Biochemist: The target is MT3158, an uncharacterized protein from Mycobacterium tuberculosis. The site is a highly charged surface made largely of loops, and the binder is an antibody Fv, numbered sequentially along each chain.

The target sequence is: MVRETRVRVARVYEDIDPDDGQRVLVDRIWPHGIRKDDQRVGIWCKDVAPSKELREWYHHQPERFDEFASRYQEELHDSAALAELRKLTGRSVVTPVTATRHVARSHAAVLAQLLNGR

The starting antibody is: VH: QVQLVQSGAEVKKPGASVKVSCKASGYDFLDSAIHWVRQAPGQGLEWMGYINPSSGRKKYAQNFQDRVTMTRDTSISTAYMELSRLRSDDTAVYYCARGHPGTIFHDLAYWGQGTTVTVSS VL: DIVMSQSPSSLSASVGDRVTITCKSSQSVYFSQHKINLLAWYQQKPGKSPKLLIYWASNRASGVPDRFSGSGSGTDFTLTISSLQPEDFATYYCQQLLSRQTFGQGTKLEIK

Backbone model:
């Protein structure tokens, strides 16, 4: 009945739910207003984030999301950072977190789809 | 400063649905989950679930899974709780609440004024 | 679901008394990842919304008088009011936040 998503996304500012398991910050730049010891971050996996060039090309244009997702997956080909993230999902529930306000059209959502789809 | 203002009282017949709104102000609506808690007359508090406004993530109490839907409209900083297939024992005050930012968990520091829903034939 | 049992269901006490209310959970509410007990206490006066008193089992929320204290760990928790005041007439609820939050049944405190 209840749809179970093995890898979910959240905004980094959201309160911790114990069901989050291991929270992983997937932004390249540390979020504004978050102290270094803030427990909401968990592990910082900045190297899985999209390149600056790709992010700037995407530039808040929702109609580009499908192409963004495709190009981002290309950037992740042979990524050691993605491999480490997959390894974590084998050990526990993982929740990618991002400072992006529109989480559903973010790189974190693309990552969650990749990690769920294998 | 932080306020949660709920929609007005409702009277419903068994079998109907009710949708209660909760408008937030005084903080960034995307930063905290909105919880729903009800209290039948003379009874205790009963947690119904929460929604995270930014991600849309939801968690429902087990006994409401099949009847409750929690949604939000981020453009007007408003959360909604809809309960379907109402029964007379759904008569209660329905509260929305949000977590305390200092605890980084879902401790419910801010509460709406409550919405009385009466289900009677 | 984790069941929360409060005792007593009601009590009467005089102004100045020390009052103790207990809360027992069917499973530990200790969150080992952050080393805290996810247990909160609320006060509710008739016709009013609940008010957060205690979070993480023992931390007072902002603006809560220091006569209120929480203690306990794992499955057994206590709310203590060290010197009861007339405004403390209310119903008190514990809540676990570890798994699909649940409230205790409540303890009604009446002042003689």

Structural biologist: All the structures and binding outcomes here are computational estimates, and none has been measured. In the starting model, the heavy-chain CDR-H1 loop meets target Arg11, Tyr13 and Arg101, CDR-H2 faces acidic residues including target Glu14 and Asp17, and CDR-H3 covers target Ile16. The light-chain loops reach target Pro18, Gly21 and Gln39. Each design is built on and compared with the reference, the best so far.

Biochemist: Are heavy-chain Asp28Glu and Ala33Asp together expected to enhance or reduce affinity?

Structural biologist: They are expected to reduce it. Heavy-chain Glu28 keeps the salt bridge to target Arg101, but position 33, previously without a steady contact, now puts a negative charge near target Glu14. That repulsion is a plausible cause, and the start remains the reference.

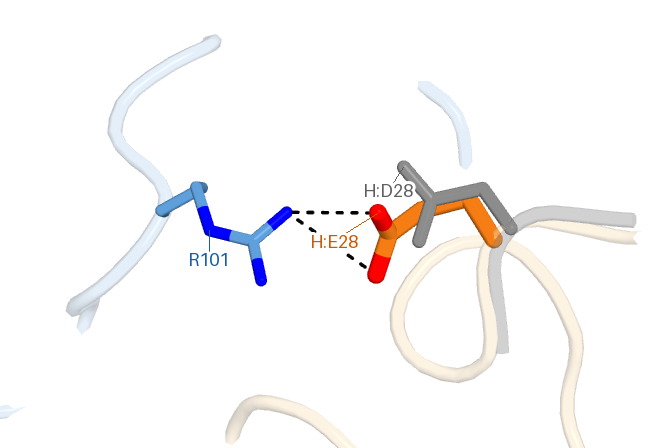
Heavy-chain Asp28Glu is shown beside target Arg101, with the old side chain gray, the new one orange and the target blue. The close-ups each come from a single predicted structure, whose polar contacts are dashed; only those that persist from model to model count as bonds in the text.

Biochemist: What consequence do heavy-chain Arg57Lys and light-chain Gln33His have for binding?

Structural biologist: Predicted binding becomes much weaker. In the reference, heavy-chain Arg57 pairs with target Asp20, and light-chain Gln33 hydrogen-bonds to the backbone of target Gly21. The variant cannot be placed reliably on the target, so there are no new contacts to interpret.

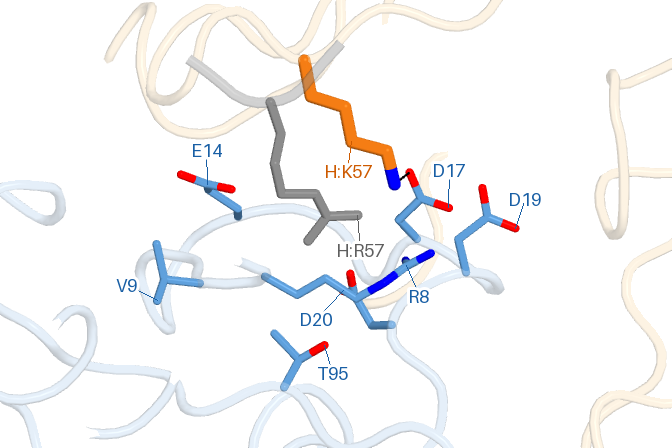
Heavy-chain Arg57Lys is shown with target Arg8, Glu14 and Asp20.

Biochemist: What's the verdict on heavy-chain Phe105Trp with light-chain Leu98Ile?

Structural biologist: Unfavorable, with weaker predicted binding. Heavy-chain Phe105 rests on target Ile16, while tryptophan spreads across target Asp15 to Asp17 and bonds to the Ile16 backbone. However, heavy-chain Ile104 loses its own backbone bond there and its packing against target Arg40, so the larger ring may displace its neighbor. Either light-chain residue contacts target Pro18.

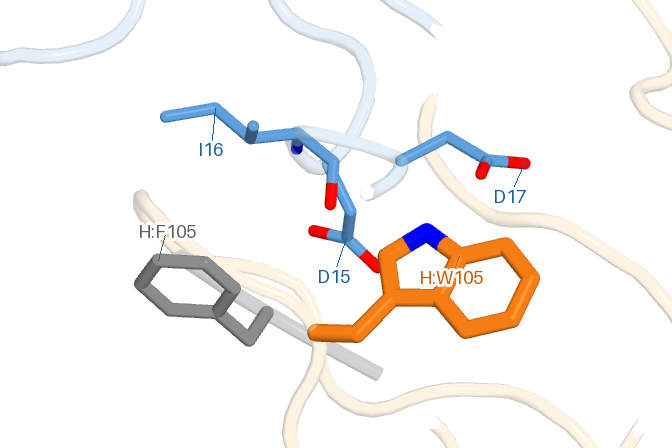
Heavy-chain Phe105Trp is shown with target Asp15, Ile16 and Asp17.

Biochemist: Would heavy-chain Asp31Tyr and Tyr50Asn hurt the antibody's grip?

Structural biologist: Yes, they are predicted to weaken it greatly. They remove the heavy-chain carboxylate that pairs with target Arg11 and the tyrosine that hydrogen-bonds to target Asp17. Either loss could matter, but no dependable model of the complex emerges.

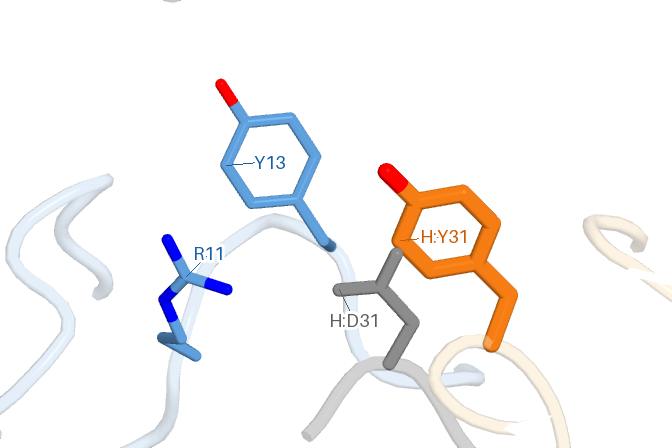
Heavy-chain Asp31Tyr is shown with target Arg11 and Tyr13.

Biochemist: Is binding up, down or flat after heavy-chain Gly56Leu and Lys58Ile?

Structural biologist: Up, in the prediction. Neither original residue has a steady target contact. Now heavy-chain Ile58 lies against target Val2, and heavy-chain Leu56 grazes target Thr5. A new hydrophobic contact at the target's N-terminus may explain the gain, although neither substitution is tested alone. Both enter the reference.

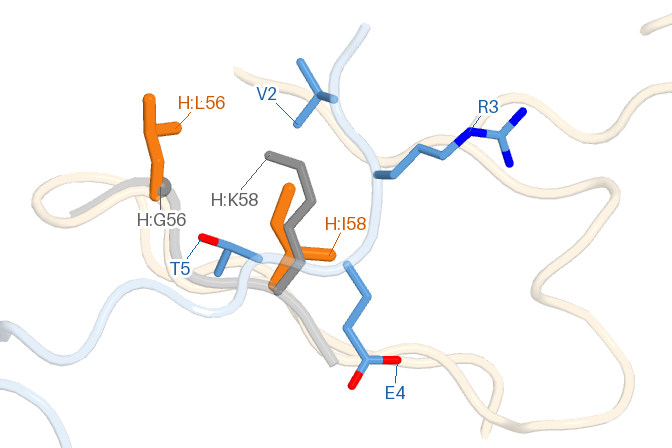
Heavy-chain Lys58Ile and Gly56Leu are shown with target Val2 through Thr5.

Biochemist: Should heavy-chain Leu56Lys and Lys59Arg enhance or reduce affinity?

Structural biologist: The expectation is reduced affinity. Heavy-chain position 56 still only brushes target Thr5. Heavy-chain Arg59 keeps lysine's salt bridges to target Asp17 and Asp19 and adds one to Glu4, but heavy-chain Ser55 loses its hydrogen bond to target Glu14. The extra charge pair may not repay that disturbance.

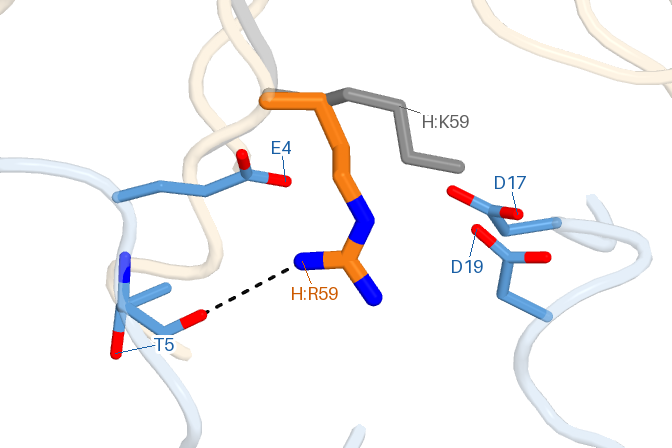
Heavy-chain Lys59Arg is shown with target Glu4, Thr5, Asp17 and Asp19.

Biochemist: What do heavy-chain Asp28Tyr and Arg57Asn do to binding?

Structural biologist: Modelled binding becomes stronger, and both are carried forward. Heavy-chain Tyr28 trades a salt bridge with target Arg101 for packing against it and Arg11. Heavy-chain Asn57 gives up the bridge to target Asp20, but lies against target Arg8 and hydrogen-bonds to Glu14 and the Val9 backbone. A neutral amide may sit more comfortably than a positive charge beside target Arg8. The neighboring heavy-chain backbone also gains bonds to target Thr5.

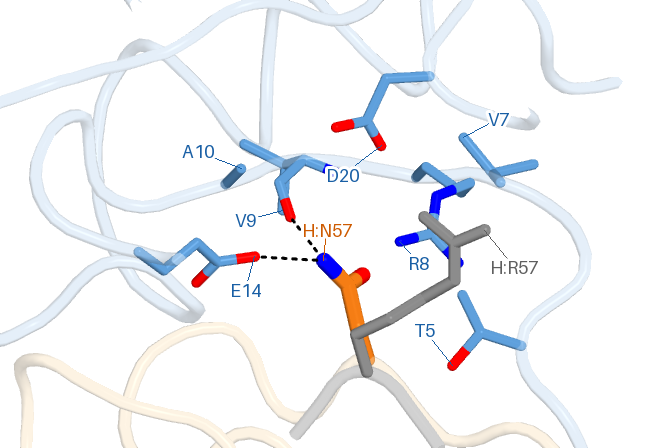
Heavy-chain Arg57Asn is shown with target Arg8, Val9, Glu14 and Asp20.

Biochemist: What's the binding verdict on light-chain Gln33Lys?

Structural biologist: Very unfavorable, with much weaker computed binding. Glutamine's hydrogen bond to the target Gly21 backbone gives way to packing against target Gly21 and Gln22 and a bond to the latter. Farther away, heavy-chain Tyr50 and Asn57 lose their contacts with target Arg8, suggesting that this single substitution shifts how the antibody sits.

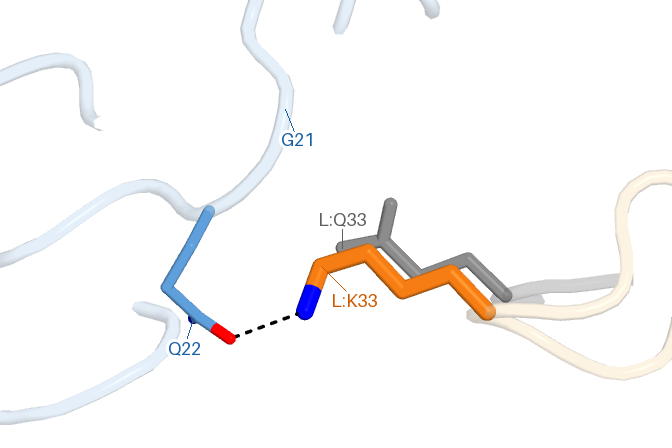
Light-chain Gln33Lys is shown with target Gly21 and Gln22.

Biochemist: Would heavy-chain Ser54Gly hurt the grip?

Structural biologist: No, it is predicted to improve it, and it joins the reference. Serine's hydrogen bond to the target Arg101 backbone disappears, and glycine only skims target Arg11, Glu14 and Val103. Heavy-chain Ser55, however, now settles against target Ala10. Glycine's small size and backbone freedom may let the loop fit more closely.

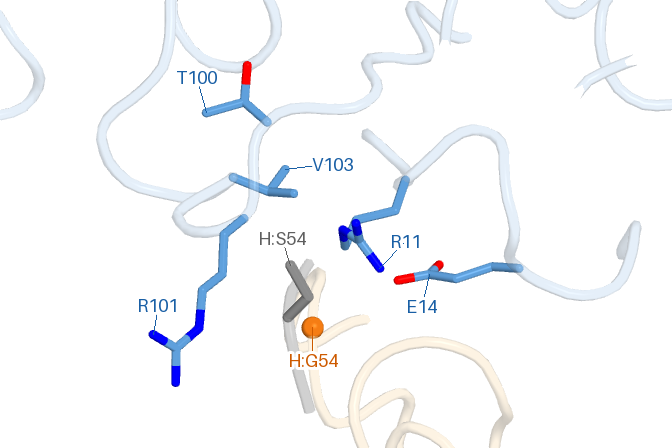
Heavy-chain Ser54Gly is shown with target Arg11, Glu14, Arg101 and Val103.

Biochemist: Up, down or flat with heavy-chain Tyr50Gln and light-chain Phe31Tyr?

Structural biologist: Predicted binding is far down. Heavy-chain Tyr50 hydrogen-bonds to both target Arg8 and Asp17, whereas glutamine reaches only Asp17. Heavy-chain Ile58 also loses its packing against target Val2 and Glu4. Either light-chain ring rests on target Pro18, so the heavy-chain substitution is the likelier cause.

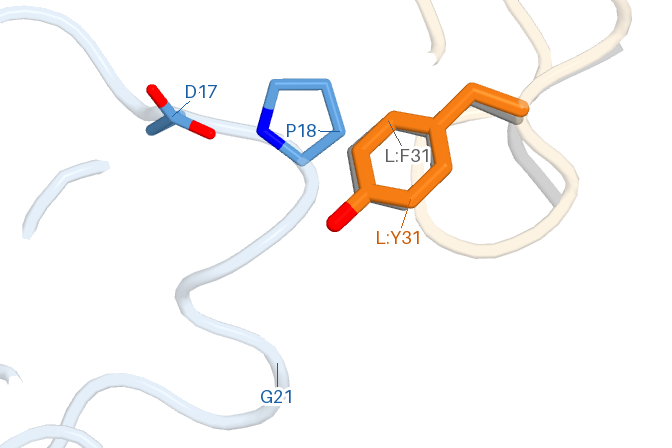
Light-chain Phe31Tyr is shown with target Asp17, Pro18 and Gly21.

Biochemist: Are heavy-chain Asn57Thr and Ile58Leu likely to raise or lower affinity?

Structural biologist: They are expected to lower it sharply. Threonine hydrogen-bonds to target Arg8 but lacks asparagine's bond to the target Val9 backbone. Leucine loses isoleucine's packing against target Val2 and Glu4 and its backbone pairing with Thr5. Side-chain shape seems to matter here, even among chemically similar residues.

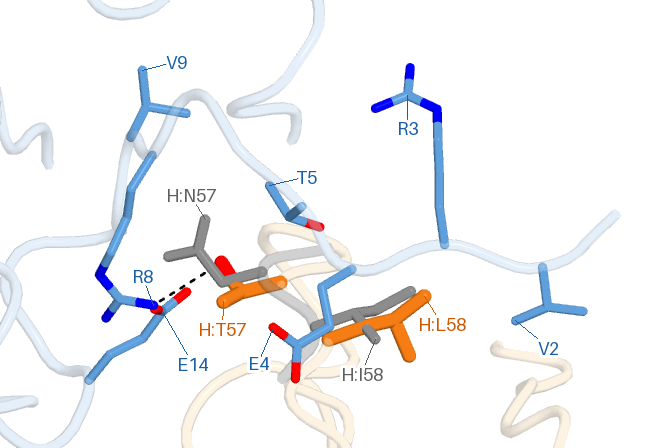
Heavy-chain Ile58Leu and Asn57Thr are shown with target Val2, Glu4, Thr5, Arg8 and Val9.

Biochemist: What follows for binding from heavy-chain Asn57Gln and light-chain Gln33Thr?

Structural biologist: It becomes much weaker in the prediction. The longer heavy-chain amide keeps the bond to target Val9 and hydrogen-bonds to target Arg8, while heavy-chain Tyr50 loses its own bond to that arginine. The shorter light-chain threonine loses target Gly21 and finds no steady replacement. Either substitution could be responsible.

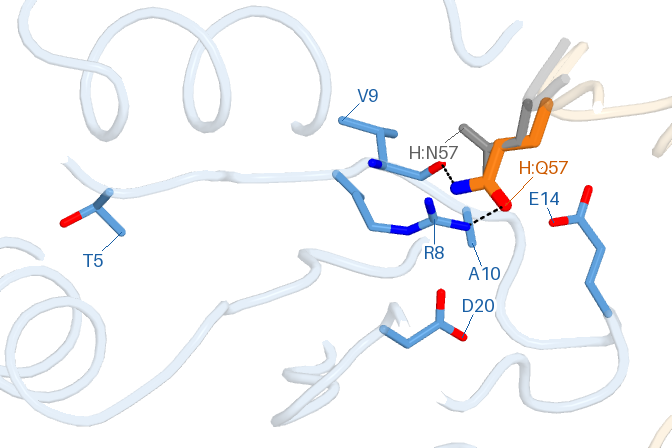
Heavy-chain Asn57Gln is shown with target Arg8, Val9 and Glu14.

Biochemist: What's the verdict on heavy-chain Tyr28Asp and His106Asn?

Structural biologist: Indifferent, with no real change predicted, so the reference stays. Heavy-chain position 28 exchanges a hydrogen bond to target Arg101 for a salt bridge, and position 106 remains at the fringe of target Asp15 and Ile16. This hints, without proving it, that heavy-chain Arg57Asn matters more than Asp28Tyr in their joint gain.

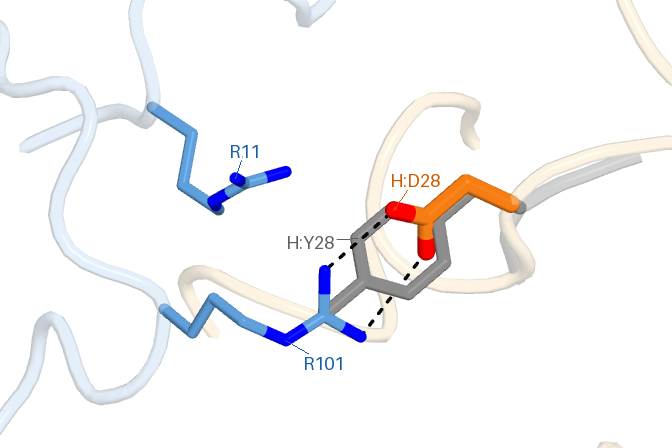
Heavy-chain Tyr28Asp is shown with target Arg11 and Arg101.

Biochemist: Would heavy-chain Leu56Asp with light-chain His34Asn loosen the grip?

Structural biologist: No, binding is expected to hold steady, and the reference is unchanged. Heavy-chain position 56 bonds to target Thr5 through its backbone, which may explain why aspartate can replace leucine. Light-chain Asn34 loses histidine's packing against target Gln39 but preserves the hydrogen bond.

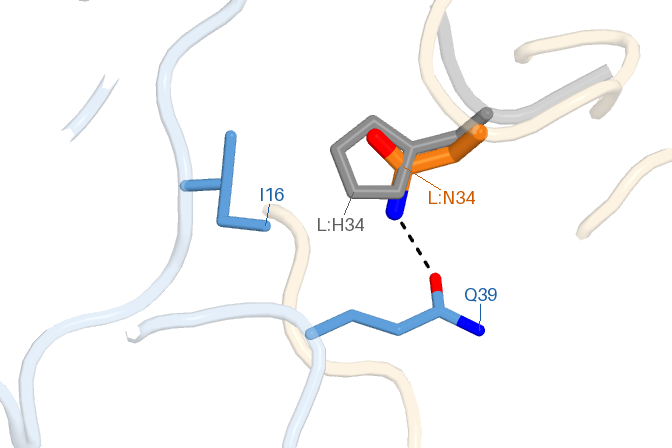
Light-chain His34Asn is shown with target Ile16 and Gln39.

Biochemist: Does binding go up, go down or stay flat with heavy-chain Ile104Tyr and light-chain His34Val?

Structural biologist: Down, as computed. Tyrosine keeps the backbone bond to target Ile16 and the contact with Arg40, but exchanges isoleucine's packing against target Ile16 and Gln39 for Asp38. Valine still touches target Gln39, though its side chain cannot hydrogen-bond. Both losses may contribute.

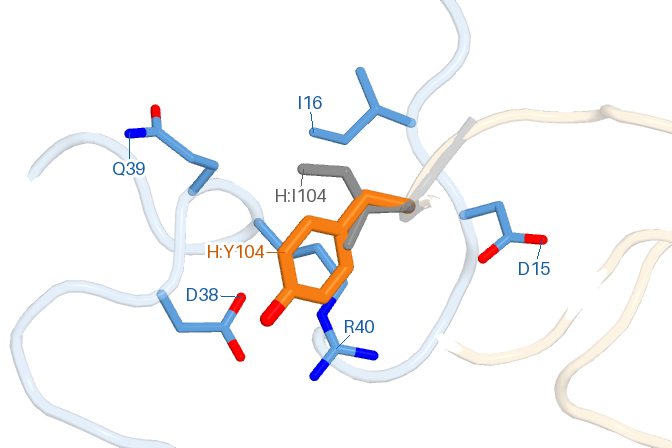
Heavy-chain Ile104Tyr is shown with target Ile16, Asp38, Gln39 and Arg40.

Biochemist: Are heavy-chain Gly54Lys and Ile104Trp expected to enhance or reduce affinity?

Structural biologist: A large reduction is expected. Both add bulk, one where glycine skims target Arg11 and Val103, the other where isoleucine fits against target Ile16, Gln39 and Arg40. Crowding is plausible, but the modelled complex is too uncertain to show it.

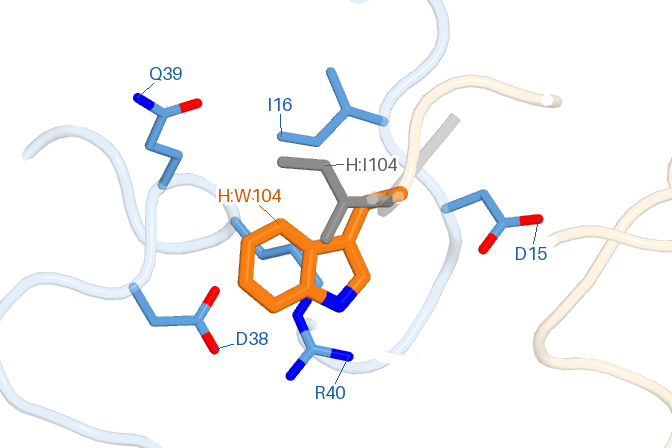
Heavy-chain Ile104Trp is shown with target Ile16, Gln39 and Arg40.

Biochemist: How do heavy-chain Ser55Asn and light-chain His34Asn affect binding?

Structural biologist: Predicted binding becomes much weaker. Heavy-chain Ser55 touches target Ala10 and holds Glu14 through both backbone and side chain, while asparagine instead bonds to the target Val9 backbone. Light-chain Asn34 retains the contacts with target Gln39 and is tolerated in an earlier design, so suspicion falls on the loss of serine.

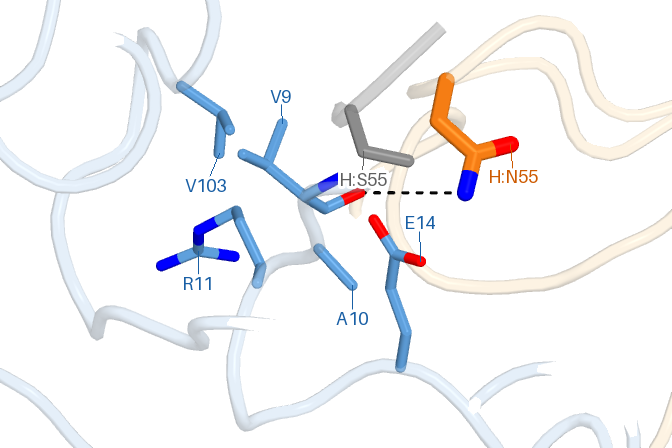
Heavy-chain Ser55Asn is shown with target Val9, Ala10 and Glu14.

Biochemist: What's the binding verdict on heavy-chain Asp31Phe and Gly99Tyr?

Structural biologist: Strongly unfavorable in the prediction. Phenylalanine keeps aspartate's contact with target Tyr13 and adds others with Glu14 and Asp15, but loses the salt bridge to target Arg11. Heavy-chain position 99 merely goes from grazing target Asp15 to grazing Asp17, while heavy-chain Tyr28 and Leu30 release target Arg101. The new contacts apparently cannot replace those with the two arginines.

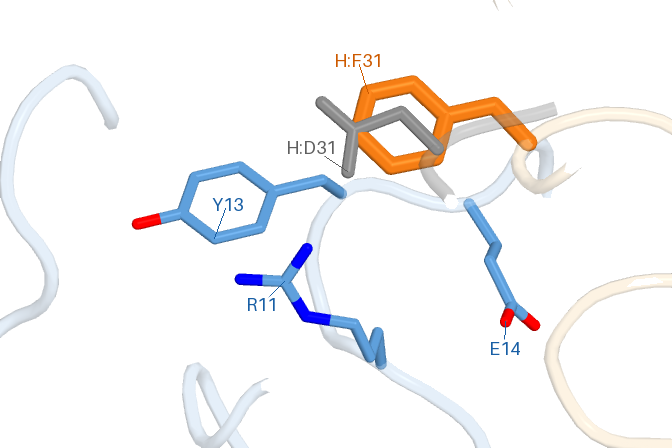
Heavy-chain Asp31Phe is shown with target Arg11, Tyr13 and Glu14.

Biochemist: Which design comes out best overall?

Structural biologist: The one carrying heavy-chain Asp28Tyr, Ser54Gly, Gly56Leu, Arg57Asn and Lys58Ile. It is predicted to bind far better than the start, with a confidently modelled interface.

Its sequence is: VH: QVQLVQSGAEVKKPGASVKVSCKASGYYFLDSAIHWVRQAPGQGLEWMGYINPGSLNIKYAQNFQDRVTMTRDTSISTAYMELSRLRSDDTAVYYCARGHPGTIFHDLAYWGQGTTVTVSS VL: DIVMSQSPSSLSASVGDRVTITCKSSQSVYFSQHKINLLAWYQQKPGKSPKLLIYWASNRASGVPDRFSGSGSGTDFTLTISSLQPEDFATYYCQQLLSRQTFGQGTKLEIK

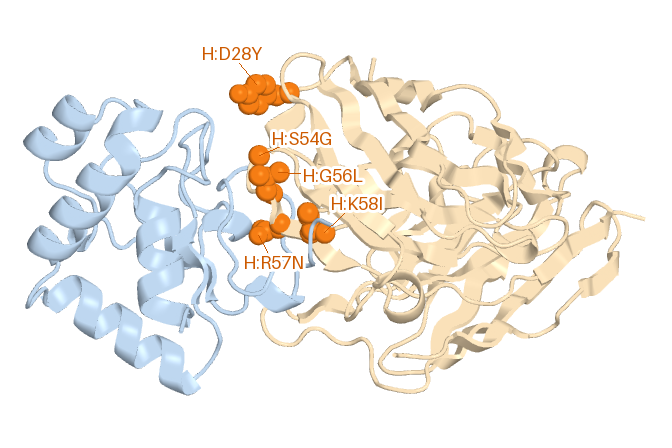
The whole final complex is shown with the target pale blue, the antibody pale orange and the side chains that differ from the start as orange spheres.

Biochemist: So what does this target want from a binder?

Structural biologist: The predictions favor a CDR-H2 that fits closely along the target's N-terminal stretch. That means heavy-chain glycine at 54, a small hydroxyl at 55 for target Glu14, a short neutral amide at 57 for target Arg8 and Val9, and isoleucine at 58 for target Val2. Heavy-chain Tyr50 links target Arg8 and Asp17, while heavy-chain Lys59 pairs with target Asp17 and Asp19.

Elsewhere they favor an acid at heavy-chain 31 for target Arg11, and hydrophobic heavy-chain Ile104 and Phe105 over target Ile16. Light-chain Phe31 and Leu98 cover target Pro18, light-chain Gln33 holds target Gly21, and a hydrogen-bonding side chain at light-chain 34 suits target Gln39. Heavy-chain 28, 56 and 106 appear more tolerant.

They argue against lysine at light-chain 33 and, less certainly because the substitutions come in pairs, against an acid at heavy-chain 33, aromatic rings at heavy-chain 31, and extra bulk at heavy-chain 54, 55, 104 or 105.